# Designing a nanobody against flavodoxin

The target is flavodoxin from Candidatus Egerieicola.

Target sequence: MAKIKMTVLYKGKAGNASEMAEAIGRSQQAKIDQIPPAYNMENQKLVVICVEGGKKADSDVMKFISNLNPNRVKNMAIVCIGTEYGCVDEMKASAEKLGVVVGNVKQVEVKGGLFKKGKLEDAQKTECVDWTAKIVDSLVG

Starting nanobody, numbered sequentially rather than by an antibody scheme: QVQLVETGGGLVQPGGSLRLSCTASGFDSDDLFMTWYRQAPGKQRELVAVISIEDGETNYTDSVRGRFTISRDNTKNMVYLQMNSLKPEDTAVYYCNVTGSKSWGQGTQVTVSS

Predicted structure:
């Protein structure tokens, strides 16, 4: 059972972000959903958002964040996967304007070649699972 | 109309304390949250602390948890930020706001330097 009320969200096609969200969500026995979520969220102590990196944040992600408040989500953690992490600044600023604490950001480097997409390694998933467990433990009580 | 006035900033030594005050008026009463933010030179404005006006529940960014306390005086429309154990990295202009508002006050400068 999850130690706190939490949801793990991802944006993108099946791939690095969804695989990370699955690893974290399974470890915490937490709900996993896509952005935009199919399920309305209330009273979440933590939301973990897994995204592919970029210079700008995805528009659906920004729309989701724009509708938050501390009654819906108190704390946000962001896992940003890739080589470009500028999108995180935009996401964090937006959430904080609405009173949501963005206390934890994890940048996960995944490089591709010219003709192949980079892929998460199992060790990177394990590192983020452990990182999330520490965040969850800090929010228990 | 929303009006925000921050006061109480100043120059203090590391380990010192300051108490910031925020007067806020002209806002609707629905799901109101009052928030302190700070902005250091060259950085984005970041959330420091938030308080629910209705039930007084609070939250803090991790770097200030245990050192800063947000509070409200229900009778005066005042919100406070008690800052203890100040560090040089707390140096910034501090702003209060009602969450979601696009209007900002002038802020109050806090400088922590030996």
């Amino acid at each position: 059972m999850a130690k706190i009320k939490m949801t793990v969200l991802y944006k993108g096609k099946a791939g690095n972000a969804s695989e990370m969200a699955e690893a974290i969500g399974r470890s915490q026995q937490a709900k996993i959903d896509q952005i935009p979520p199919a399920y309305n969220m209330e009273n979440q102590k933590l939301v973990v958002i897994c995204v592919e990196g970029g210079k700008k944040a995805d528009s659906d992600v920004m729309k989701f964040i724009s509708n938050l408040n501390p009654n819906r989500v108190k704390n946000m953690a962001i896992v940003c996967i890739g080589t470009e992490y500028g999108c995180v600044d935009e996401m964090k600023a937006s959430a904080e304007k609405l009173g949501v604490v963005v206390g934890n950001v994890k940048q996960v480097e995944v490089k591709g070649g010219l003709f192949k997409k980079g892929k998460l390694e199992d060790a990177q998933k394990t590192e983020c699972v452990d990182w999330t467990a520490k965040i969850v433990d800090s929010l228990v009580g | 109309q929303v009006q925000l006035v921050e006061t109480g900033g100043g120059l203090v030594q590391p380990g010192g304390s300051l108490r910031l005050s925020c007067t806020a008026s002209g806002f609707d009463s629905d799901d109101l949250f009052m928030t302190w933010y700070r902005q250091a030179p060259g950085k984005q404005r970041e959330l420091v602390a938030v308080i629910s006006i209705e039930d007084g529940e609070t939250n803090y960014t991790d770097s200030v948890r245990g050192r800063f306390t947000i509070s409200r005086d229900n009778t005066k429309n005042m919100v406070y930020l008690q800052m203890n154990s100040l560090k040089p990295e707390d140096t910034a202009v501090y702003y209060c706001n009602v969450t979601g508002s696009k209007s900002w006050g002038q802020g109050t400068q806090v400088t922590v330097s030996s």

All structures and binding outcomes here are computed predictions, not measurements.

## Trial 1

Problem: The starting binder is the first parent, and it receives D31→Y, F33→Y and T99→V. In CDR1, D31 has no lasting contact and F33 rests against target P70 and N71; in CDR3, T99 lies against target L98. How does this combination fare?

Solution: It is predicted to be severely damaging, and the parent stays. No reliable bound arrangement emerges, so contacts cannot show which mutation is responsible.

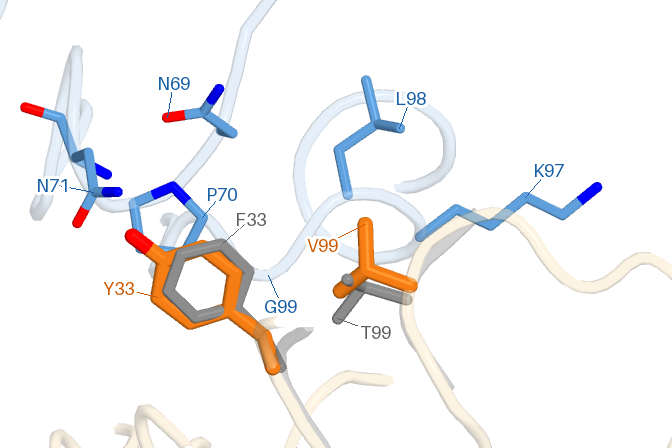
F33→Y and T99→V are overlaid on the parent's pose, with old side chains gray, new ones orange, and target residues, including P70, N71 and L98, blue. Dashes in these pictures mark polar contacts in a single prediction; the text counts only contacts that most of the models share.

## Trial 2

Problem: F33→L alone replaces the binder's ring against target P70 and N71 with a branched hydrophobic side chain. What follows?

Solution: The swap is predicted to be very harmful and is dropped. The binder cannot be placed with confidence. Aromatic faces often stack well on proline, so hydrophobicity alone may be insufficient here.

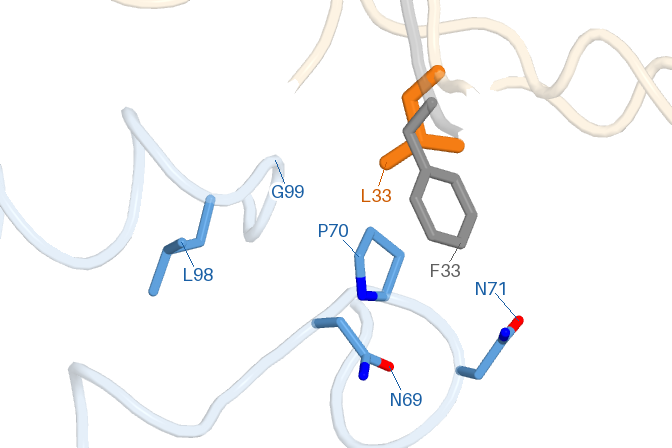
F33→L is shown near target N69, P70 and N71.

## Trial 3

Problem: The binder takes D31→S, F33→L and G100→D. D31 lacks a steady partner, F33 meets target P70 and N71, and the backbone of G100 in CDR3 hydrogen-bonds to that of target K97. What is the effect?

Solution: This set is predicted to be highly damaging and is discarded. Its docking is uncertain; leucine at 33 could account for that by itself.

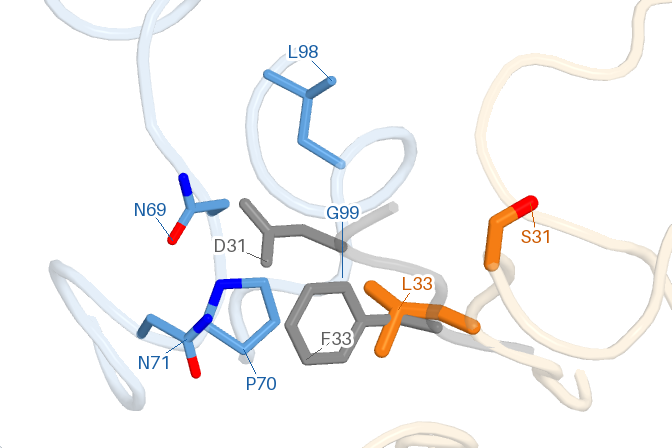
F33→L and D31→S appear with target N69, P70 and N71.

## Trial 4

Problem: F33→W enlarges the binder's ring beside target P70 and N71. Does size matter here?

Solution: Tryptophan is predicted to be tolerated, without a gain, so the parent keeps phenylalanine. W33 covers the same target residues, suggesting that an aromatic face matters more than its exact size.

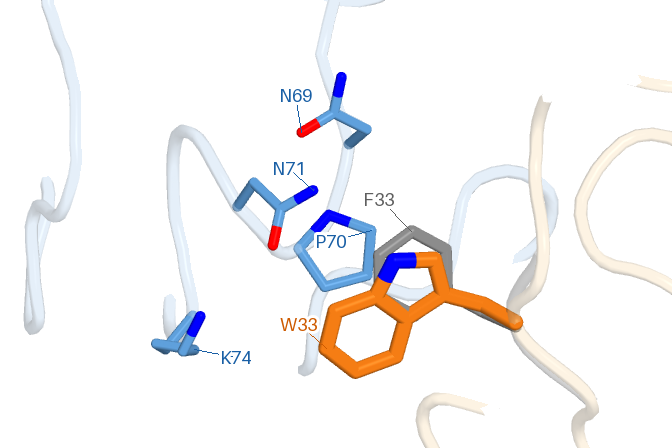
F33→W is drawn with target N69, P70, N71 and K74.

## Trial 5

Problem: S52→N and I53→T alter the binder's CDR2, where neither old residue consistently touches the target. What do they do?

Solution: The pair is predicted to be advantageous, and this design becomes the parent. Binder N52 hydrogen-bonds to target N71, while T53 has no steady contact. The amide probably reaches a partner that serine cannot, although neither mutation is tested alone.

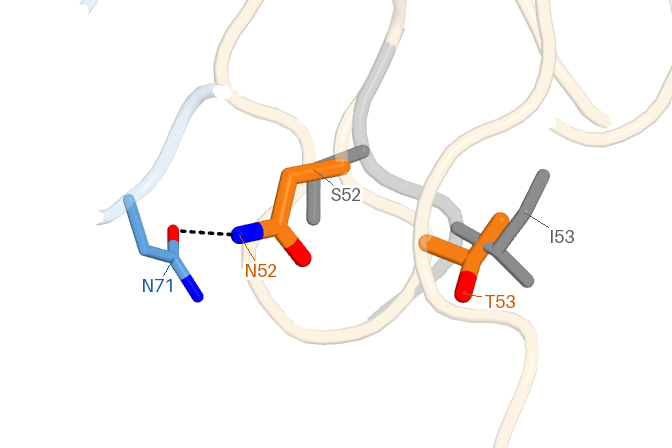
S52→N and I53→T are shown with target N71.

## Trial 6

Problem: The binder receives F33→Y, T99→V and S101→N. F33 now lies against target N69, P70 and N71, T99 meets target L98, and S101 in CDR3 has no regular partner. How does the variant compare?

Solution: The changes are predicted to be harmless but no improvement, and are not kept. Y33 rests on target P70 and hydrogen-bonds to N71, V99 still meets target L98, and N101 stays free. Binder Y37 loses its packing against target K97. Tolerance of Y33 with V99 casts suspicion on D31→Y in trial 1, though the parent also differs.

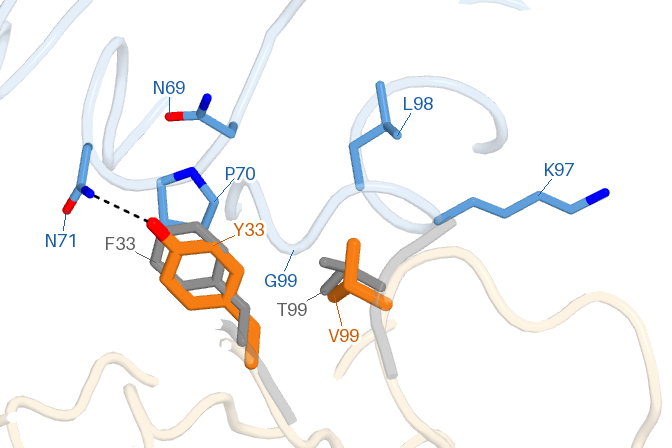
F33→Y and T99→V appear near target P70, N71 and L98.

## Trial 7

Problem: V50→I, T99→F and G100→F add bulk to the binder. V50 in CDR2 grazes target P70 and G99, T99 contacts target L98, and G100 now only brushes target K97 and L98. What does the extra volume do?

Solution: It is predicted to be very harmful, leaving the parent in place. No dependable complex is modelled. Crowding near target L98 is plausible, as is lost glycine flexibility.

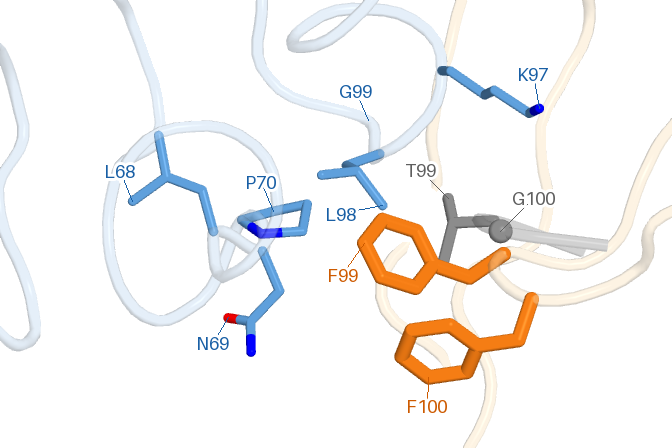
T99→F and G100→F are laid onto the parent's pose near target P70, K97 and L98.

## Trial 8

Problem: S101→N now comes alone, at a binder CDR3 position with no lasting target contact. Does it make a difference?

Solution: The mutation is predicted to be helpful and is carried forward. N101 has no steady contact either, but binder framework residue Y37 gains packing against target E96. The effect may be indirect; the contacts do not explain how. In trial 6, the accompanying mutations may have offset it.

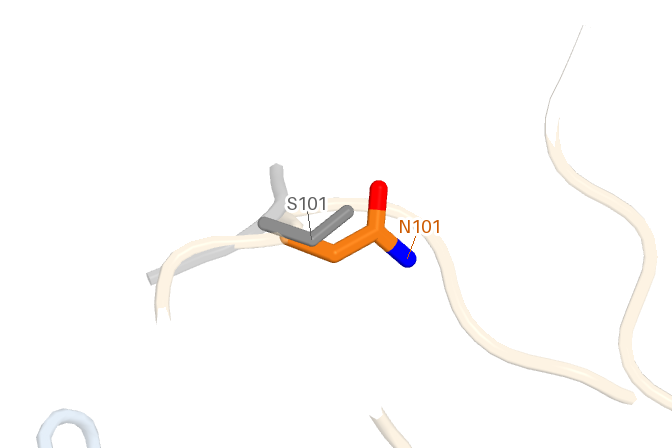
S101→N is shown with no target residue near enough to draw.

## Trial 9

Problem: The binder takes F33→Y, N52→T and T99→F. F33 sits against target N69, P70 and N71, N52 hydrogen-bonds to that same N71, and T99 touches target L98. What happens?

Solution: Together they are predicted to be severely damaging, and none is kept. The binder's placement is unresolved. Threonine may be too short for the hydrogen bond, and F99, shared with trial 7, may be too bulky.

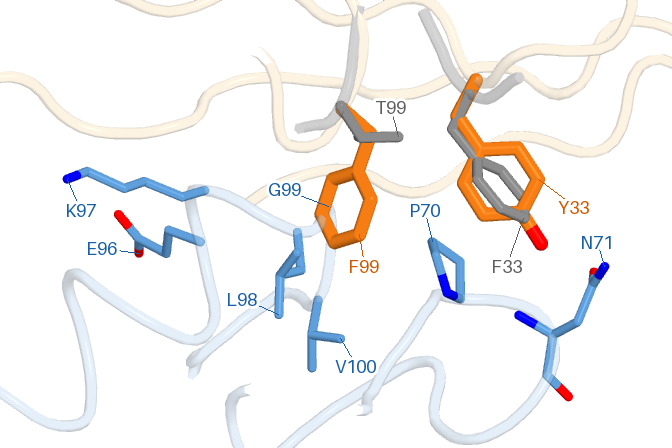
F33→Y and T99→F are superimposed on the parent's pose beside target P70, N71 and L98.

## Trial 10

Problem: F33→H, V50→I and N52→F change the binder around one target loop. F33 covers target N69, P70 and N71, V50 skims target P70 and G99, and N52 bonds to target N71. How is binding expected to respond?

Solution: The trio is predicted to be strongly harmful and is rejected. No convincing binding geometry appears. Phenylalanine cannot reproduce the amide's hydrogen bond, and histidine offers a smaller, more polar ring; either could contribute.

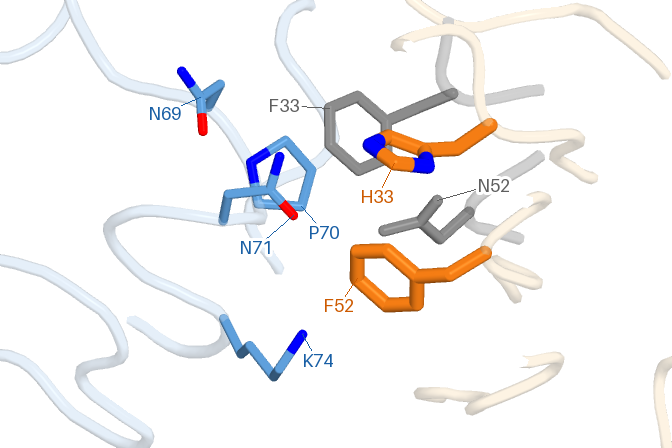
F33→H and N52→F are drawn with target N69, P70, N71 and K74.

## Trial 11

Problem: F33→K puts a charge where the binder meets target N69, P70 and N71, while G100→L replaces a glycine that now lacks steady contact. What results?

Solution: The pair is predicted to be highly damaging, so the parent stands. The complex cannot be modelled reliably. Flexible, charged lysine is probably a poor substitute for a flat ring, though leucine may share the blame.

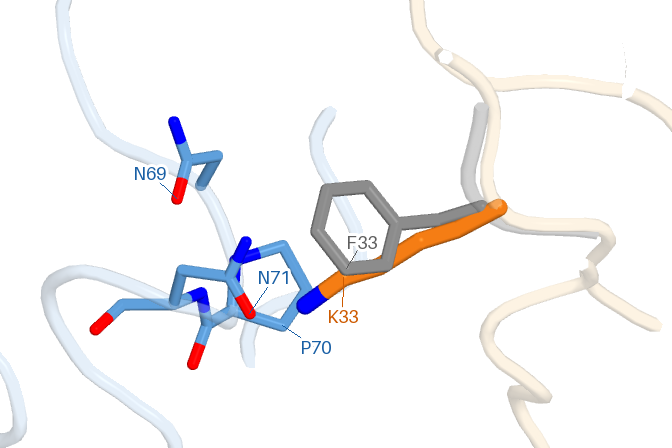
F33→K is overlaid on the parent's pose by target N69, P70 and N71.

## Trial 12

Problem: F33→Y accompanies E54→I and E57→S in the binder's CDR2. F33 contacts target N69, P70 and N71, E54 has no regular partner, and E57 lies along target K74, forming a salt bridge. What is the net effect?

Solution: It is predicted to be very harmful, and the variant is dropped. Y33 touches target N69 and P70 and hydrogen-bonds to N71, I54 stays free, and binder G100 regains its backbone bond to target K97. However, S57 only grazes target K74. Since Y33 is tolerated in trial 6, the lost salt bridge is the likeliest cause, though it is not isolated.

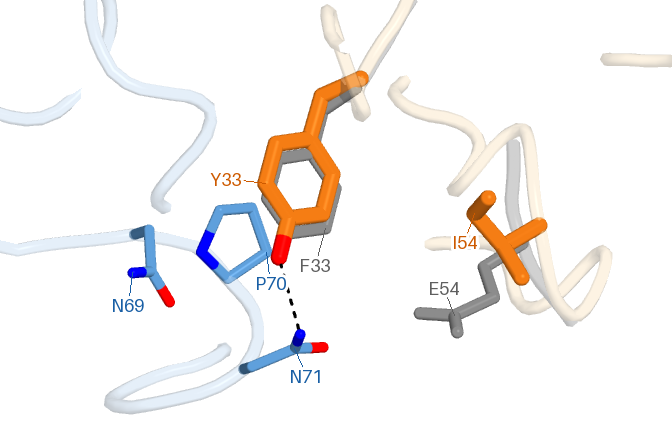
F33→Y and E54→I appear with target N69, P70 and N71.

## Trial 13

Problem: F33→N exchanges the binder's ring for an amide opposite target N69, P70 and N71. How does it suit this partly polar patch?

Solution: Asparagine is predicted to be severely damaging and is not adopted. No trustworthy pose results. As with leucine, the missing aromatic surface is the probable reason.

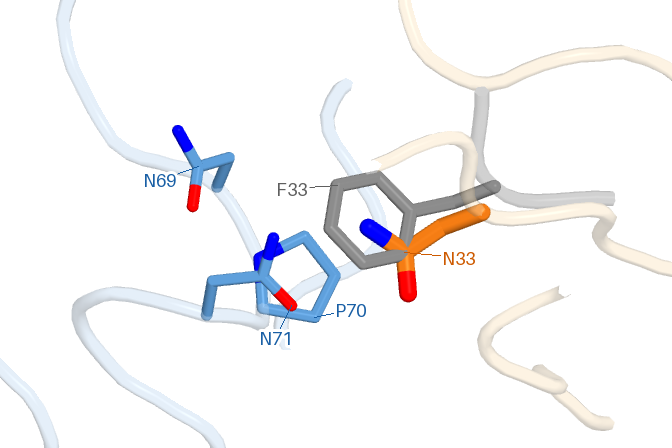
F33→N is shown beside target N69, P70 and N71.

## Trial 14

Problem: The binder receives D28→T, E57→D and T99→V. D28 in CDR1 has no stable contact, E57 rests against target K74 and pairs with its charge, and T99 meets target L98. Where does this leave the design?

Solution: The set is predicted to be advantageous and gives the new parent. D57 keeps the salt bridge, V99 stays against target L98, and T28 has no steady partner. Target K74 also gains a hydrogen bond from the backbone of binder T58 and packing from binder N59. The shorter acid may draw CDR2 closer, and valine may suit leucine better than threonine does, but the credit cannot be divided.

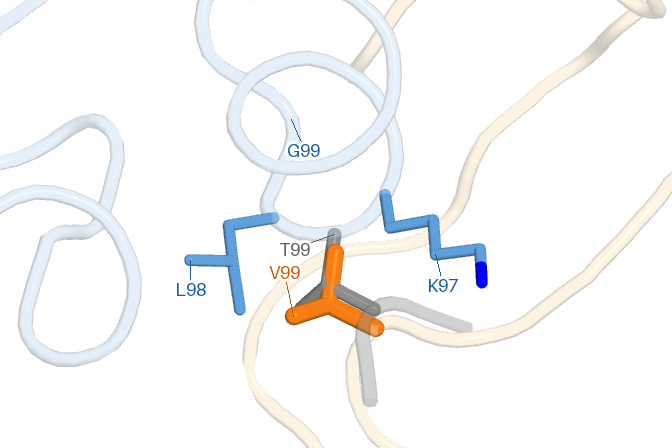
T99→V is drawn with target K97, L98 and G99.

## Trial 15

Problem: F33→T, V50→A and N59→S shrink binder side chains. F33 covers target N69, P70 and N71, and V50 brushes target P70 and G99. N59 in CDR2 hydrogen-bonds to target N75 and the K74 backbone, and leans on target K74 and V101. What does trimming do?

Solution: It is predicted to be strongly harmful, and the parent is retained. The binding arrangement becomes uncertain, plausibly because the ring is gone and serine cannot span the partners of N59.

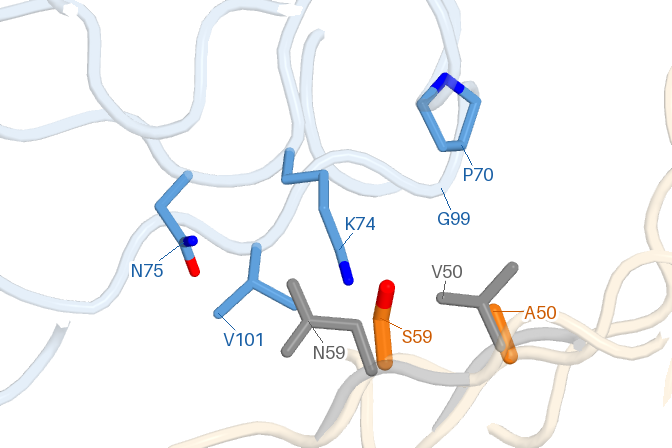
N59→S and V50→A are laid onto the parent's pose near target P70, K74, N75 and V101.

## Trial 16

Problem: N59→L alone gives the binder a similarly sized hydrocarbon where the amide bonds to target K74 and N75 and touches target V101. How does it fare?

Solution: Leucine is predicted to be highly damaging and is discarded. The binder finds no well-defined position. A leucine side chain cannot hydrogen-bond, which suggests that this site depends on polar interactions.

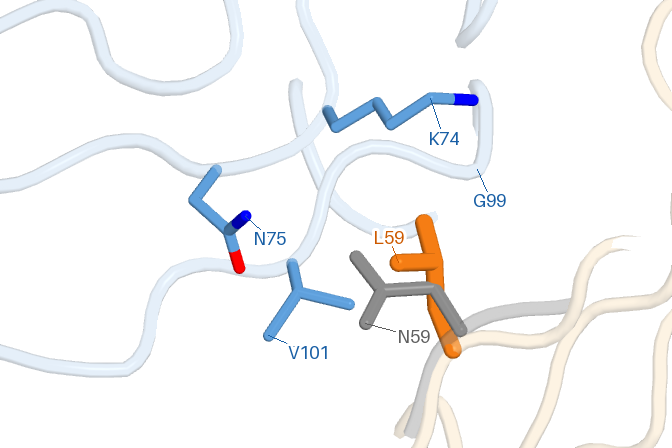
N59→L appears among target K74, N75, G99 and V101.

## Trial 17

Problem: The binder takes V50→F and G100→P. V50 lightly touches target P70 and G99, while G100 has no persistent contact. What is the outcome?

Solution: The combination is predicted to be very harmful, so the parent remains. With no credible complex to inspect, the cause is open: phenylalanine may crowd the interface, or proline may distort CDR3.

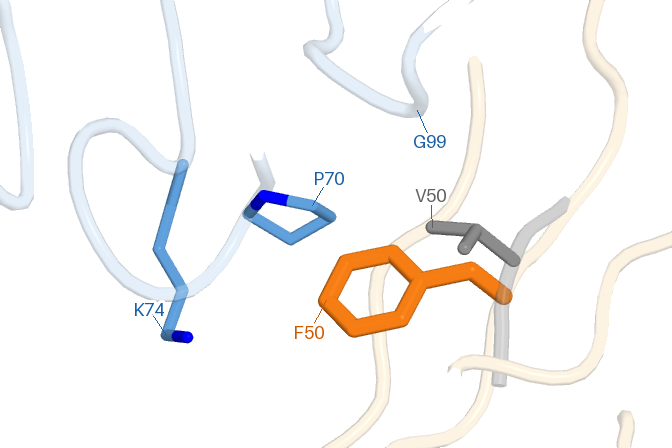
V50→F is shown near target P70, K74 and G99.

## Trial 18

Problem: T58→S in CDR2 joins G100→Y in CDR3. The backbone of binder T58 hydrogen-bonds to target K74, and G100 lacks a steady partner. How does this pair compare with the parent?

Solution: It is predicted to be harmful, though less so than the other setbacks, and is not kept. Y100 settles against target L98, but S58 only brushes target K74. The added packing apparently fails to offset the lost bond or a cost of replacing glycine.

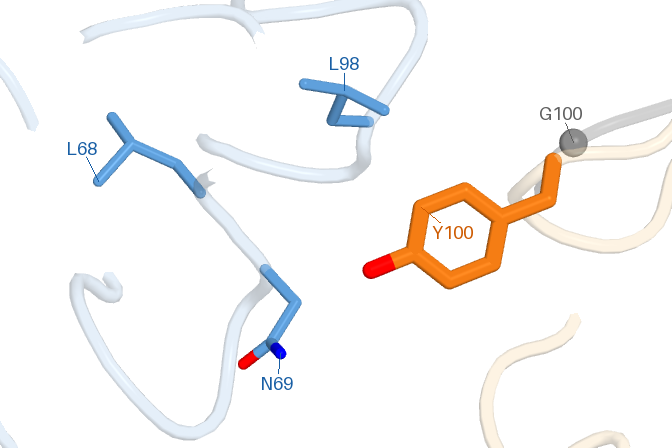
G100→Y is drawn with target L68, N69 and L98.

## The resulting design

The best design comes from trial 14 and carries D28→T, S52→N, I53→T, E57→D, T99→V and S101→N. Together these are predicted to be highly advantageous over the start, with a confidently modelled interface.

Its sequence: QVQLVETGGGLVQPGGSLRLSCTASGFTSDDLFMTWYRQAPGKQRELVAVINTEDGDTNYTDSVRGRFTISRDNTKNMVYLQMNSLKPEDTAVYYCNVVGNKSWGQGTQVTVSS

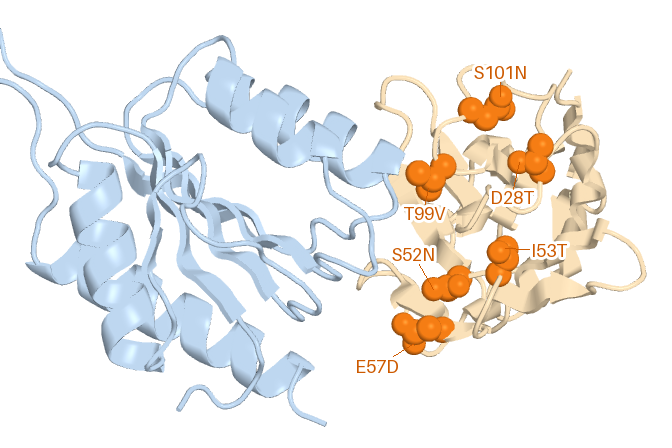
The whole complex shows the target in pale blue and the binder in pale orange, with side chains that differ from the start as orange spheres.

## What this target wants

The predictions favor an aromatic ring at binder position 33, against target N69, P70 and N71. Phenylalanine serves, tryptophan is tolerated, and tyrosine is tolerated in one combination. In CDR2 they favor polar partners: asparagine at 52 for target N71, an acid at 57 and the T58 backbone for target K74, and asparagine at 59 for target K74 and N75.

The binder's unmutated framework also carries the modelled interface. Y37 hydrogen-bonds to the backbone of target helix residues E96 and K97, while L47 lies against target E96, G99 and V101. In CDR3, the predictions favor a small branched residue at 99 against target L98, and asparagine at 101 despite its lack of steady contact.

They most clearly disfavor leucine or asparagine at binder position 33 and leucine at 59. Evidence from combined mutations also argues against removing the charge at 57, replacing N52 or V50, putting a large ring at 99, or giving up glycine at 100.